Side-chain changes in a minibinder against FlgC

The binder covers a surface of the Xanthomonadales flagellar basal-body rod protein FlgC formed mainly by the N-terminal helix, a short strand and an adjoining lysine and phenylalanine. The starting design has 81 residues and four helices.

Target sequence: MAIDSILDTVRAGMSQERLRLEAASRNIANANTALPVGVEAQRWQMTVGKDFSAQLQAVPTPTREVSDPGHPLADTEGFVRYARVDMVQEMTTLMTASRGYEANVRSFNLLRGMTLRALDIGAK

Starting binder sequence: MKLTKEQRMILELQHANYERQLAANGELMIEEAREARKEIVKLLREAIDSPDPREAVEKLIEILEKHNGAQSVIDFFKSIL

Predicted starting complex, target first:
């Protein structure tokens, strides 16, 4: 019971970091995908809602425009639209979320060590 | 009422876990969730440091129930009372 409470809190932290990694990966993968005319640019982010659950959410993001009149998705003025992705920020998120995930794994291993010590005491 | 050594250790671990989540991802929490987490961190410290943790623990249960917190965490706090 008491151990389960810590395991659940650790699992929540791991979920947050895993979803941060997923959001950053999606944004990086989509950074050079041209947007059809009239389509709103979106980026992914992890959010924690009021029920403390972590989830991926698509949110509006600015666009960048590139002059490419021959592109199939160019508008009437010859511009192709892309989601504006801050690549430095997204790659920073990959690194910090990976480190945050490892911190949760270390907390889990500490709990496992505590559980093993409690079992050793009880077994003896 | 007093905390057992085991209960105190579990409260310290929960304090560290919630504080780490808030420090790492507080900006990604909606305001309501962030404020609830800040209050949880505060109440955990109060329960740990107080000669009588009853009021702080009761408030922890209320916040977690309001936000559909993990039942195992709620059950642990109830077991202290």
């Amino acid at each position: 019971m008491a151990i389960d409470s810590i395991l659940d809190t650790v699992r929540a932290g791991m979920s947050q970091e895993r979803l941060r990694l997923e959001a950053a990966s999606r944004n990086i993968a989509n950074a050079n995908t041209a947007l059809p005319v009239g389509v709103e640019a979106q980026r992914w982010q992890m959010t924690v809602g009021k029920d403390f659950s972590a989830q991926l959410q698509a949110v509006p993001t600015p666009t960048r425009e590139v002059s490419d009149p021959g592109h199939p998705l160019a508008d009437t003025e010859g511009f192709v639209r892309y989601a504006r992705v801050d690549m430095v920020q997204e790659m920073t998120t990959l690194m910090t979320a990976s480190r945050g995930y490892e911190a949760n794994v270390r907390s889990f291993n500490l709990l496992r060590g505590m559980t093993l010590r409690a079992l050793d005491i009880g077994a003896k | 009422m007093k905390l057992t050594k085991e209960q105190r250790m579990i409260l310290e671990l929960q304090h560290a876990n919630y504080e780490r989540q808030l420090a790492a991802n507080g900006e990604l929490m909606i305001e309501e969730a962030r404020e609830a987490r800040k209050e949880i961190v505060k109440l955990l410290r109060e329960a740990i440091d107080s000669p009588d943790p009853r009021e702080a623990v009761e408030k922890l249960i209320e916040i977690l129930e309001k936000h559909n917190g993990a039942q195992s965490v709620i059950d642990f706090f109830k077991s202290i009372l």

All structures and outcomes here are computational predictions, not laboratory measurements. Each design is built from and compared with the reference, the best design so far.

The first design makes Tyr18→Glu in binder helix 1, where the tyrosine only grazes target Thr9. Predicted affinity is lower. No reliable binding arrangement emerges, and so faint an original contact does not explain the loss.

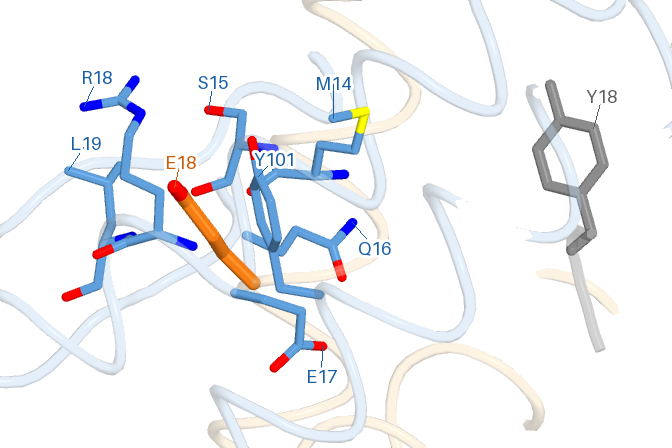
Tyr18→Glu overlaid on the reference, with the old side chain gray, the new one orange and target residues, including Gln16, Glu17 and Tyr101, blue. Dashes in these pictures mark polar contacts in a single prediction; a bond that most other predictions lack is treated as absent in the text.

Gln14→His/Arg20→Asn alters two helix 1 residues: Gln14 hydrogen-bonds to target Ser5 and Thr9 and rests against Ile6, while binder Arg20 hydrogen-bonds to target Asn104. The pair comes out behind in the prediction. The binder's placement is uncertain, and disrupted hydrogen bonding at either position could be responsible.

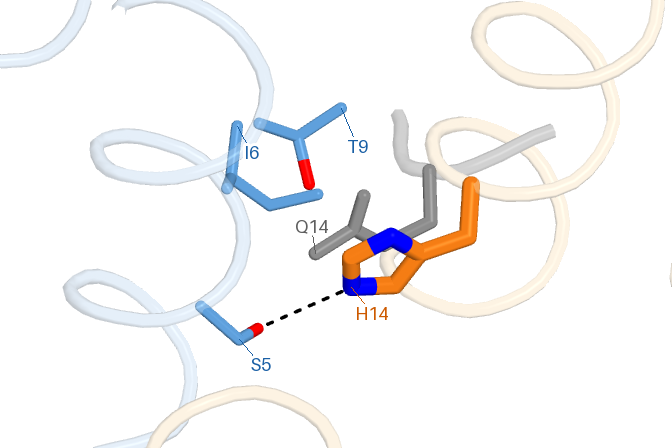
Gln14→His beside target Ser5, Ile6 and Thr9.

Binder Arg20→Glu changes only the partner of target Asn104. The result is a large predicted loss, with no dependable model of the complex. The shorter reach or reversed charge may suit this site poorly.

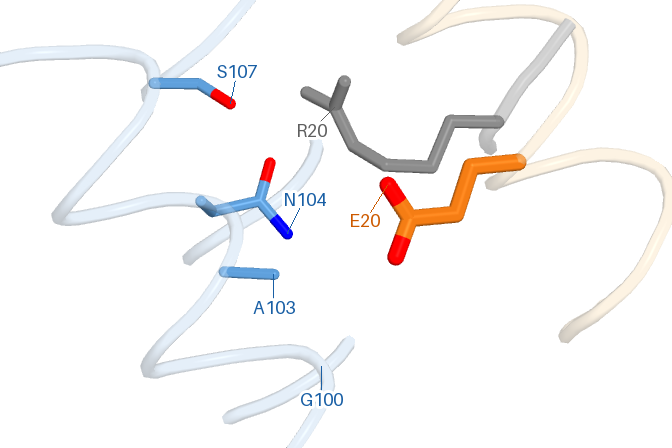
Arg20→Glu near target Ala103, Asn104 and Ser107.

Gln14→Tyr/Tyr18→Phe puts a ring in place of the amide bonded to target Ser5 and Thr9, and removes the hydroxyl from the residue brushing Thr9. The combination is predicted to be harmful. Its contacts cannot be assigned, though crowding at binder position 14 is one possible cause.

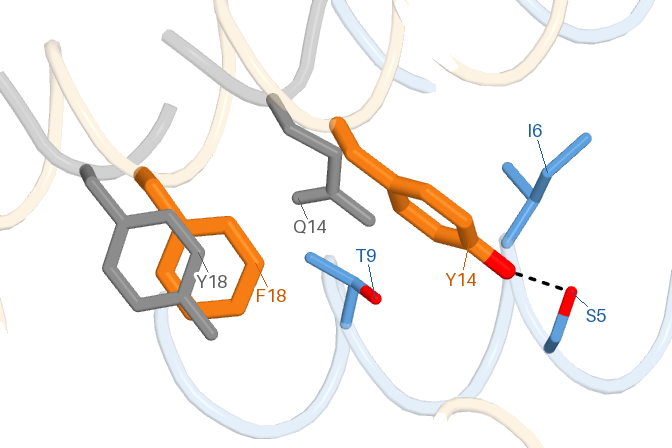
Gln14→Tyr/Tyr18→Phe with target Ser5, Ile6 and Thr9.

In helix 2, Ala36→Met lengthens a side chain that lies against target Phe52. The modelled interface deteriorates and its geometry becomes uncertain. Binder Ala33, Arg37, Ile40 and His67 also surround that ring, so there is probably little room for methionine.

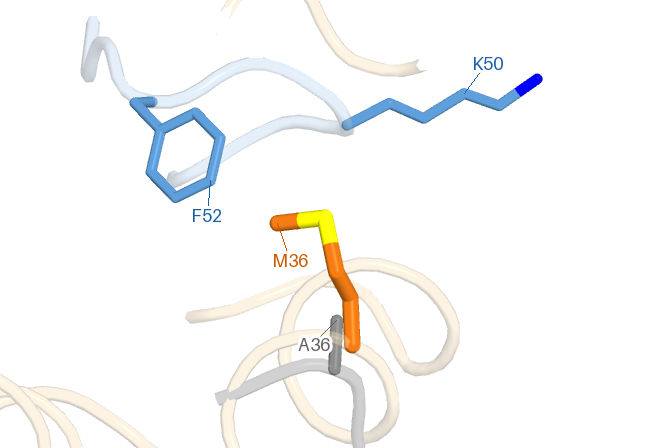
Ala36→Met beside target Lys50 and Phe52.

Gln21→Asp/His67→Ile replaces two hydrogen-bond partners of the target backbone. Gln21 in helix 1 bonds to target Thr9, and His67 in helix 3 bonds to target Lys50 while touching Phe52. Predicted affinity is much lower, and no clear binding mode remains. Neither new side chain normally donates a hydrogen bond, a plausible cause, but their effects cannot be separated.

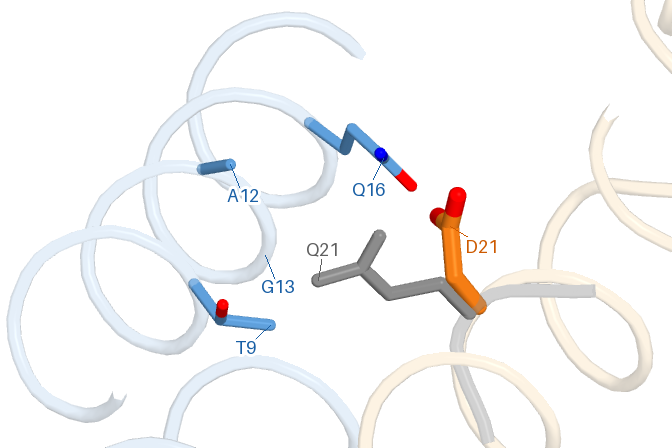
Gln21→Asp overlaid on the reference, near target Thr9, Gly13 and Gln16.

Ile30→Trp lies in the loop after helix 1, where isoleucine makes a main-chain hydrogen bond with target Val48 and contacts Gly49 and Lys50. This design falls far behind in the prediction and cannot be placed reliably. The bulky indole may keep the two backbones from pairing.

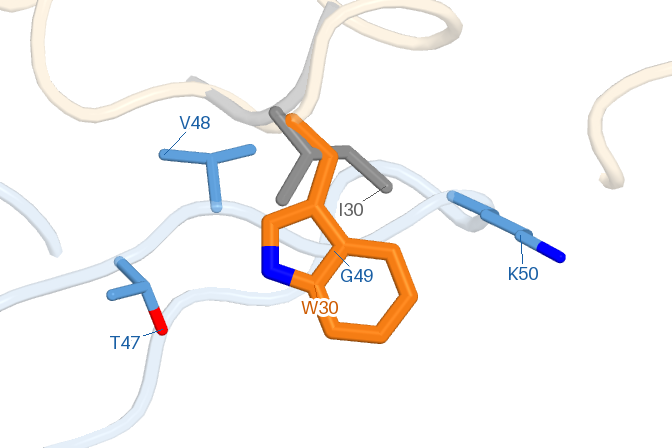
Ile30→Trp along target Thr47, Val48, Gly49 and Lys50.

Asn17→Ser/Ile30→Val shortens both a helix 1 residue resting on target Thr9 and the same loop residue beside the strand. Predicted affinity is higher, and this design becomes the reference. Val30 keeps the isoleucine's contacts, while Ser17 only skims target Ile6, Thr9 and Val10. Binder Gln21 gains packing against target Gln16, although binder Ile10, Arg20 and Ala33 lose their respective interactions with target Ile6, Asn104 and Val48. Smaller side chains may let the binder settle differently, but neither change can be credited alone.

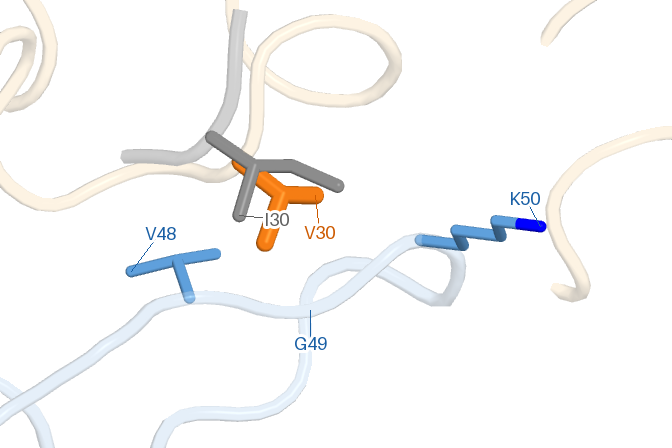
Ile30→Val with target Val48, Gly49 and Lys50.

Met29→Phe changes the neighbouring loop residue, which leans on target Val48. The modelled interface improves greatly, and Phe29 is carried forward. It contacts the same valine, and a rigid, flat ring probably fills this space better than flexible methionine. Elsewhere, binder Tyr18 gains a hydrogen bond to target Thr9, and binder Ala33 now meets target Lys50. Binder Gln14 loses its bonds to target Thr9 and the Ser5 backbone.

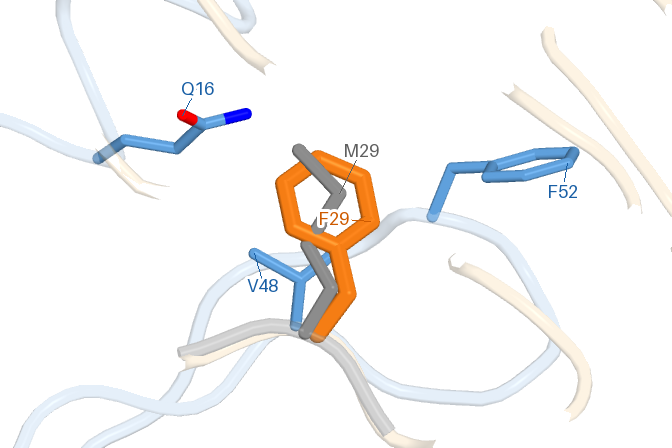
Met29→Phe among target Gln16, Val48 and Phe52.

Ile10→Ser/Asn68→Lys alters a helix 1 residue in contact with target Ala2 and a loop residue that scarcely reaches target Asp51. A large predicted loss follows, leaving the arrangement unresolved. Removing nonpolar surface at position 10 is a reasonable explanation, although the lysine may contribute.

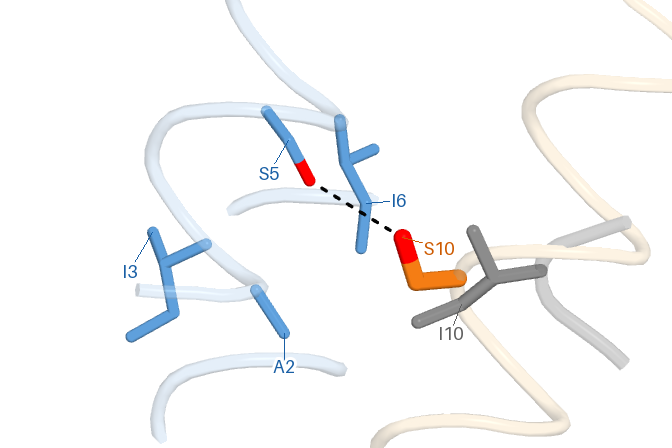
Ile10→Ser near target Ala2, Ile3, Ser5 and Ile6.

Gln14→Met replaces a glutamine that, in the current reference, retains a hydrogen bond to target Ser5. The design comes out ahead in the prediction and becomes the reference. Methionine packs against Ser5 instead. With the amide's other bonds already gone, a flexible nonpolar chain may be cheaper to bury.

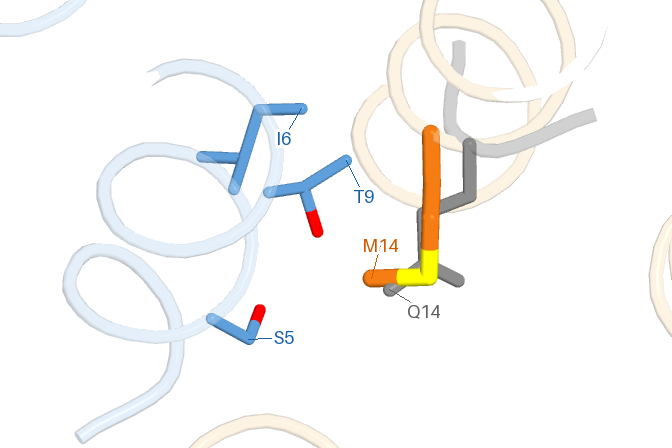
Gln14→Met beside target Ser5, Ile6 and Thr9.

Arg37→Glu reverses the charge of a helix 2 residue lying against target Phe52. Predicted affinity is lower. Glutamate hardly reaches the ring, which suggests that it covers too little of it. The bond from binder Tyr18 to target Thr9 and the contact of binder Ala33 with target Lys50 also disappear.

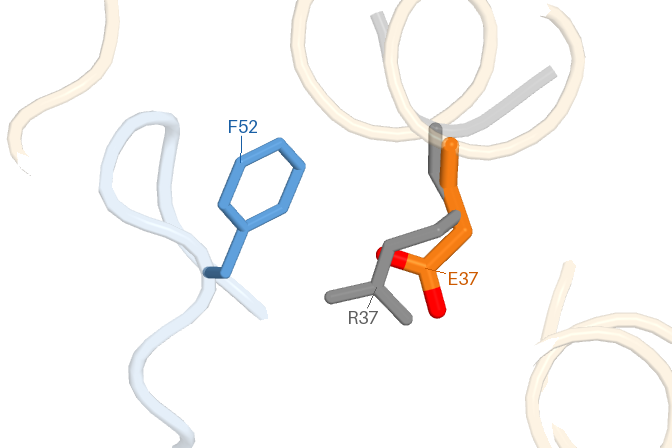
Arg37→Glu next to target Phe52.

Met14→His/Ala33→Leu changes the methionine on target Ser5 and a helix 2 alanine tucked against target Lys50 and Phe52. The modelled interface deteriorates sharply, with no trustworthy contacts to inspect. Leucine may be too large, or histidine may fit poorly, since the earlier design containing His14 also fell behind.

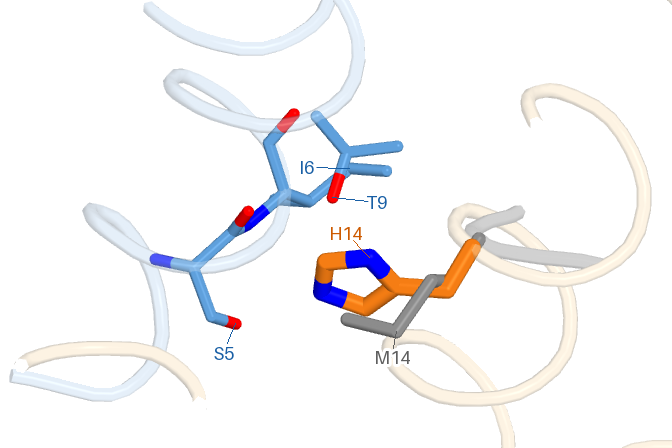
Met14→His overlaid on the reference, with target Ser5, Ile6 and Thr9.

Arg37→Tyr exchanges the arginine on target Phe52 for an aromatic residue. Predicted affinity is essentially unchanged, so the reference keeps arginine. Tyrosine maintains the Phe52 packing but loses the same binder Tyr18 and Ala33 interactions as glutamate. Those losses are therefore less likely to explain the glutamate result than its poor packing or negative charge.

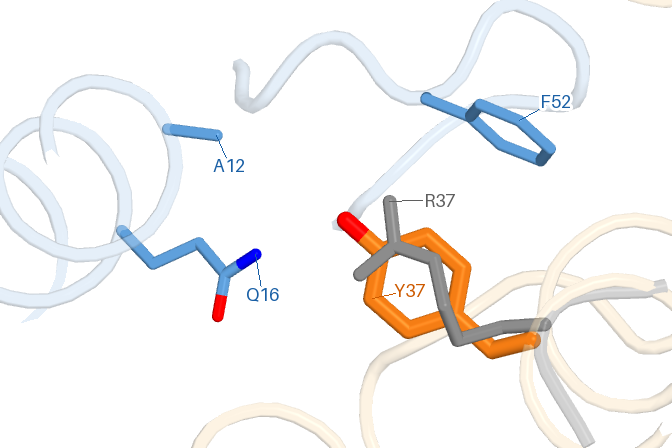
Arg37→Tyr with target Ala12, Gln16 and Phe52.

Leu28→Phe sits at the end of helix 1, where leucine touches target Arg20 and Met46 and pairs its backbone with Val48. The change is predicted to be harmless but brings no gain, and it is not kept. Phenylalanine makes the same contacts, so the site appears to accept either hydrophobic shape.

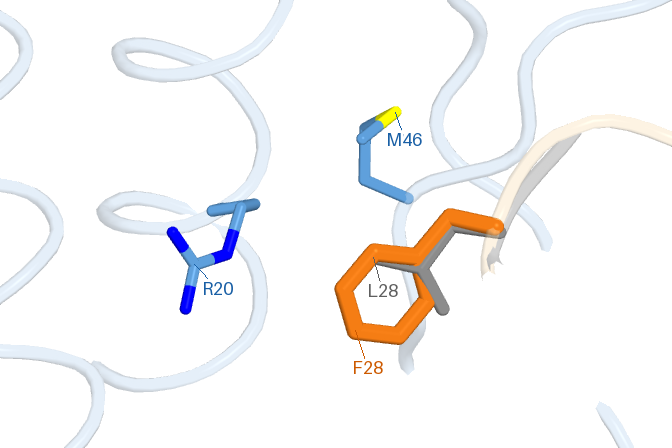
Leu28→Phe beside target Arg20 and Met46.

Glu32→Tyr replaces a helix 2 glutamate that lies along target Lys50 and forms a salt bridge with it. Predicted affinity is much lower. The complex is no longer well defined, and the likely cause is the missing charge pair, perhaps compounded by the ring's bulk.

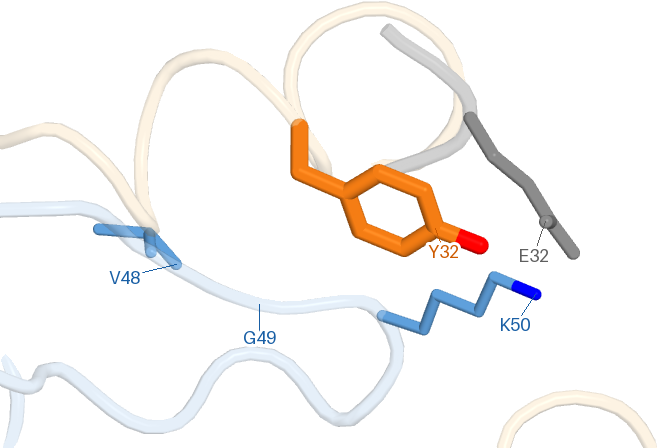
Glu32→Tyr overlaid on the reference, near target Val48, Gly49 and Lys50.

The best design overall carries Gln14→Met/Asn17→Ser/Met29→Phe/Ile30→Val. Its interface is modelled with confidence, and it comes out far ahead of the starting binder in the prediction.

Final binder sequence: MKLTKEQRMILELMHASYERQLAANGELFVEEAREARKEIVKLLREAIDSPDPREAVEKLIEILEKHNGAQSVIDFFKSIL

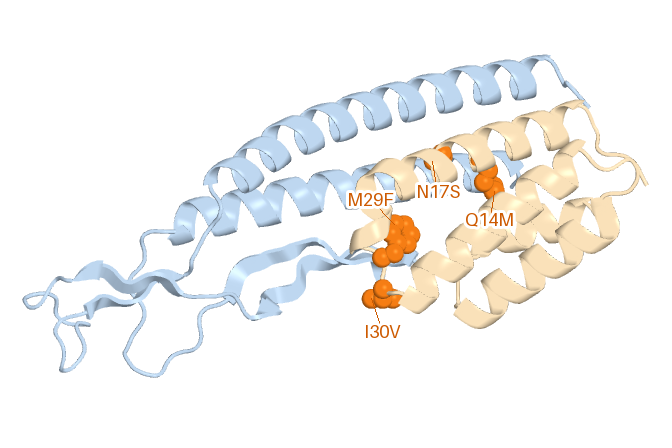
The final complex, with the target pale blue, the binder pale orange and side chains that differ from the start as orange spheres.

Along the target strand, the predictions favor backbone pairing of binder positions 28 and 30 with target Val48, supported by leucine or phenylalanine at 28, phenylalanine at 29 and a compact branched residue at 30. Valine there is favored together with serine at 17. Around target Lys50 and Phe52, they favor binder glutamate at 32, alanine at 36 and probably 33, and arginine or tyrosine at 37, with Ile40, Leu64 and His67 completing the cover of the ring.

Along the target's N-terminal helix, the favored binder has nonpolar Ile10, Leu13 and Met14 followed by hydrogen-bonding Tyr18, Gln21 and Asn25, although Leu13 and Asn25 are never varied. The predictions argue against glutamate at binder positions 18, 20 and 37, tryptophan at 30, tyrosine at 32 and methionine at 36. Rings at 14, serine at 10 and removal of the hydrogen-bond donors at 21 and 67 also look unfavorable, but that evidence comes only from paired changes.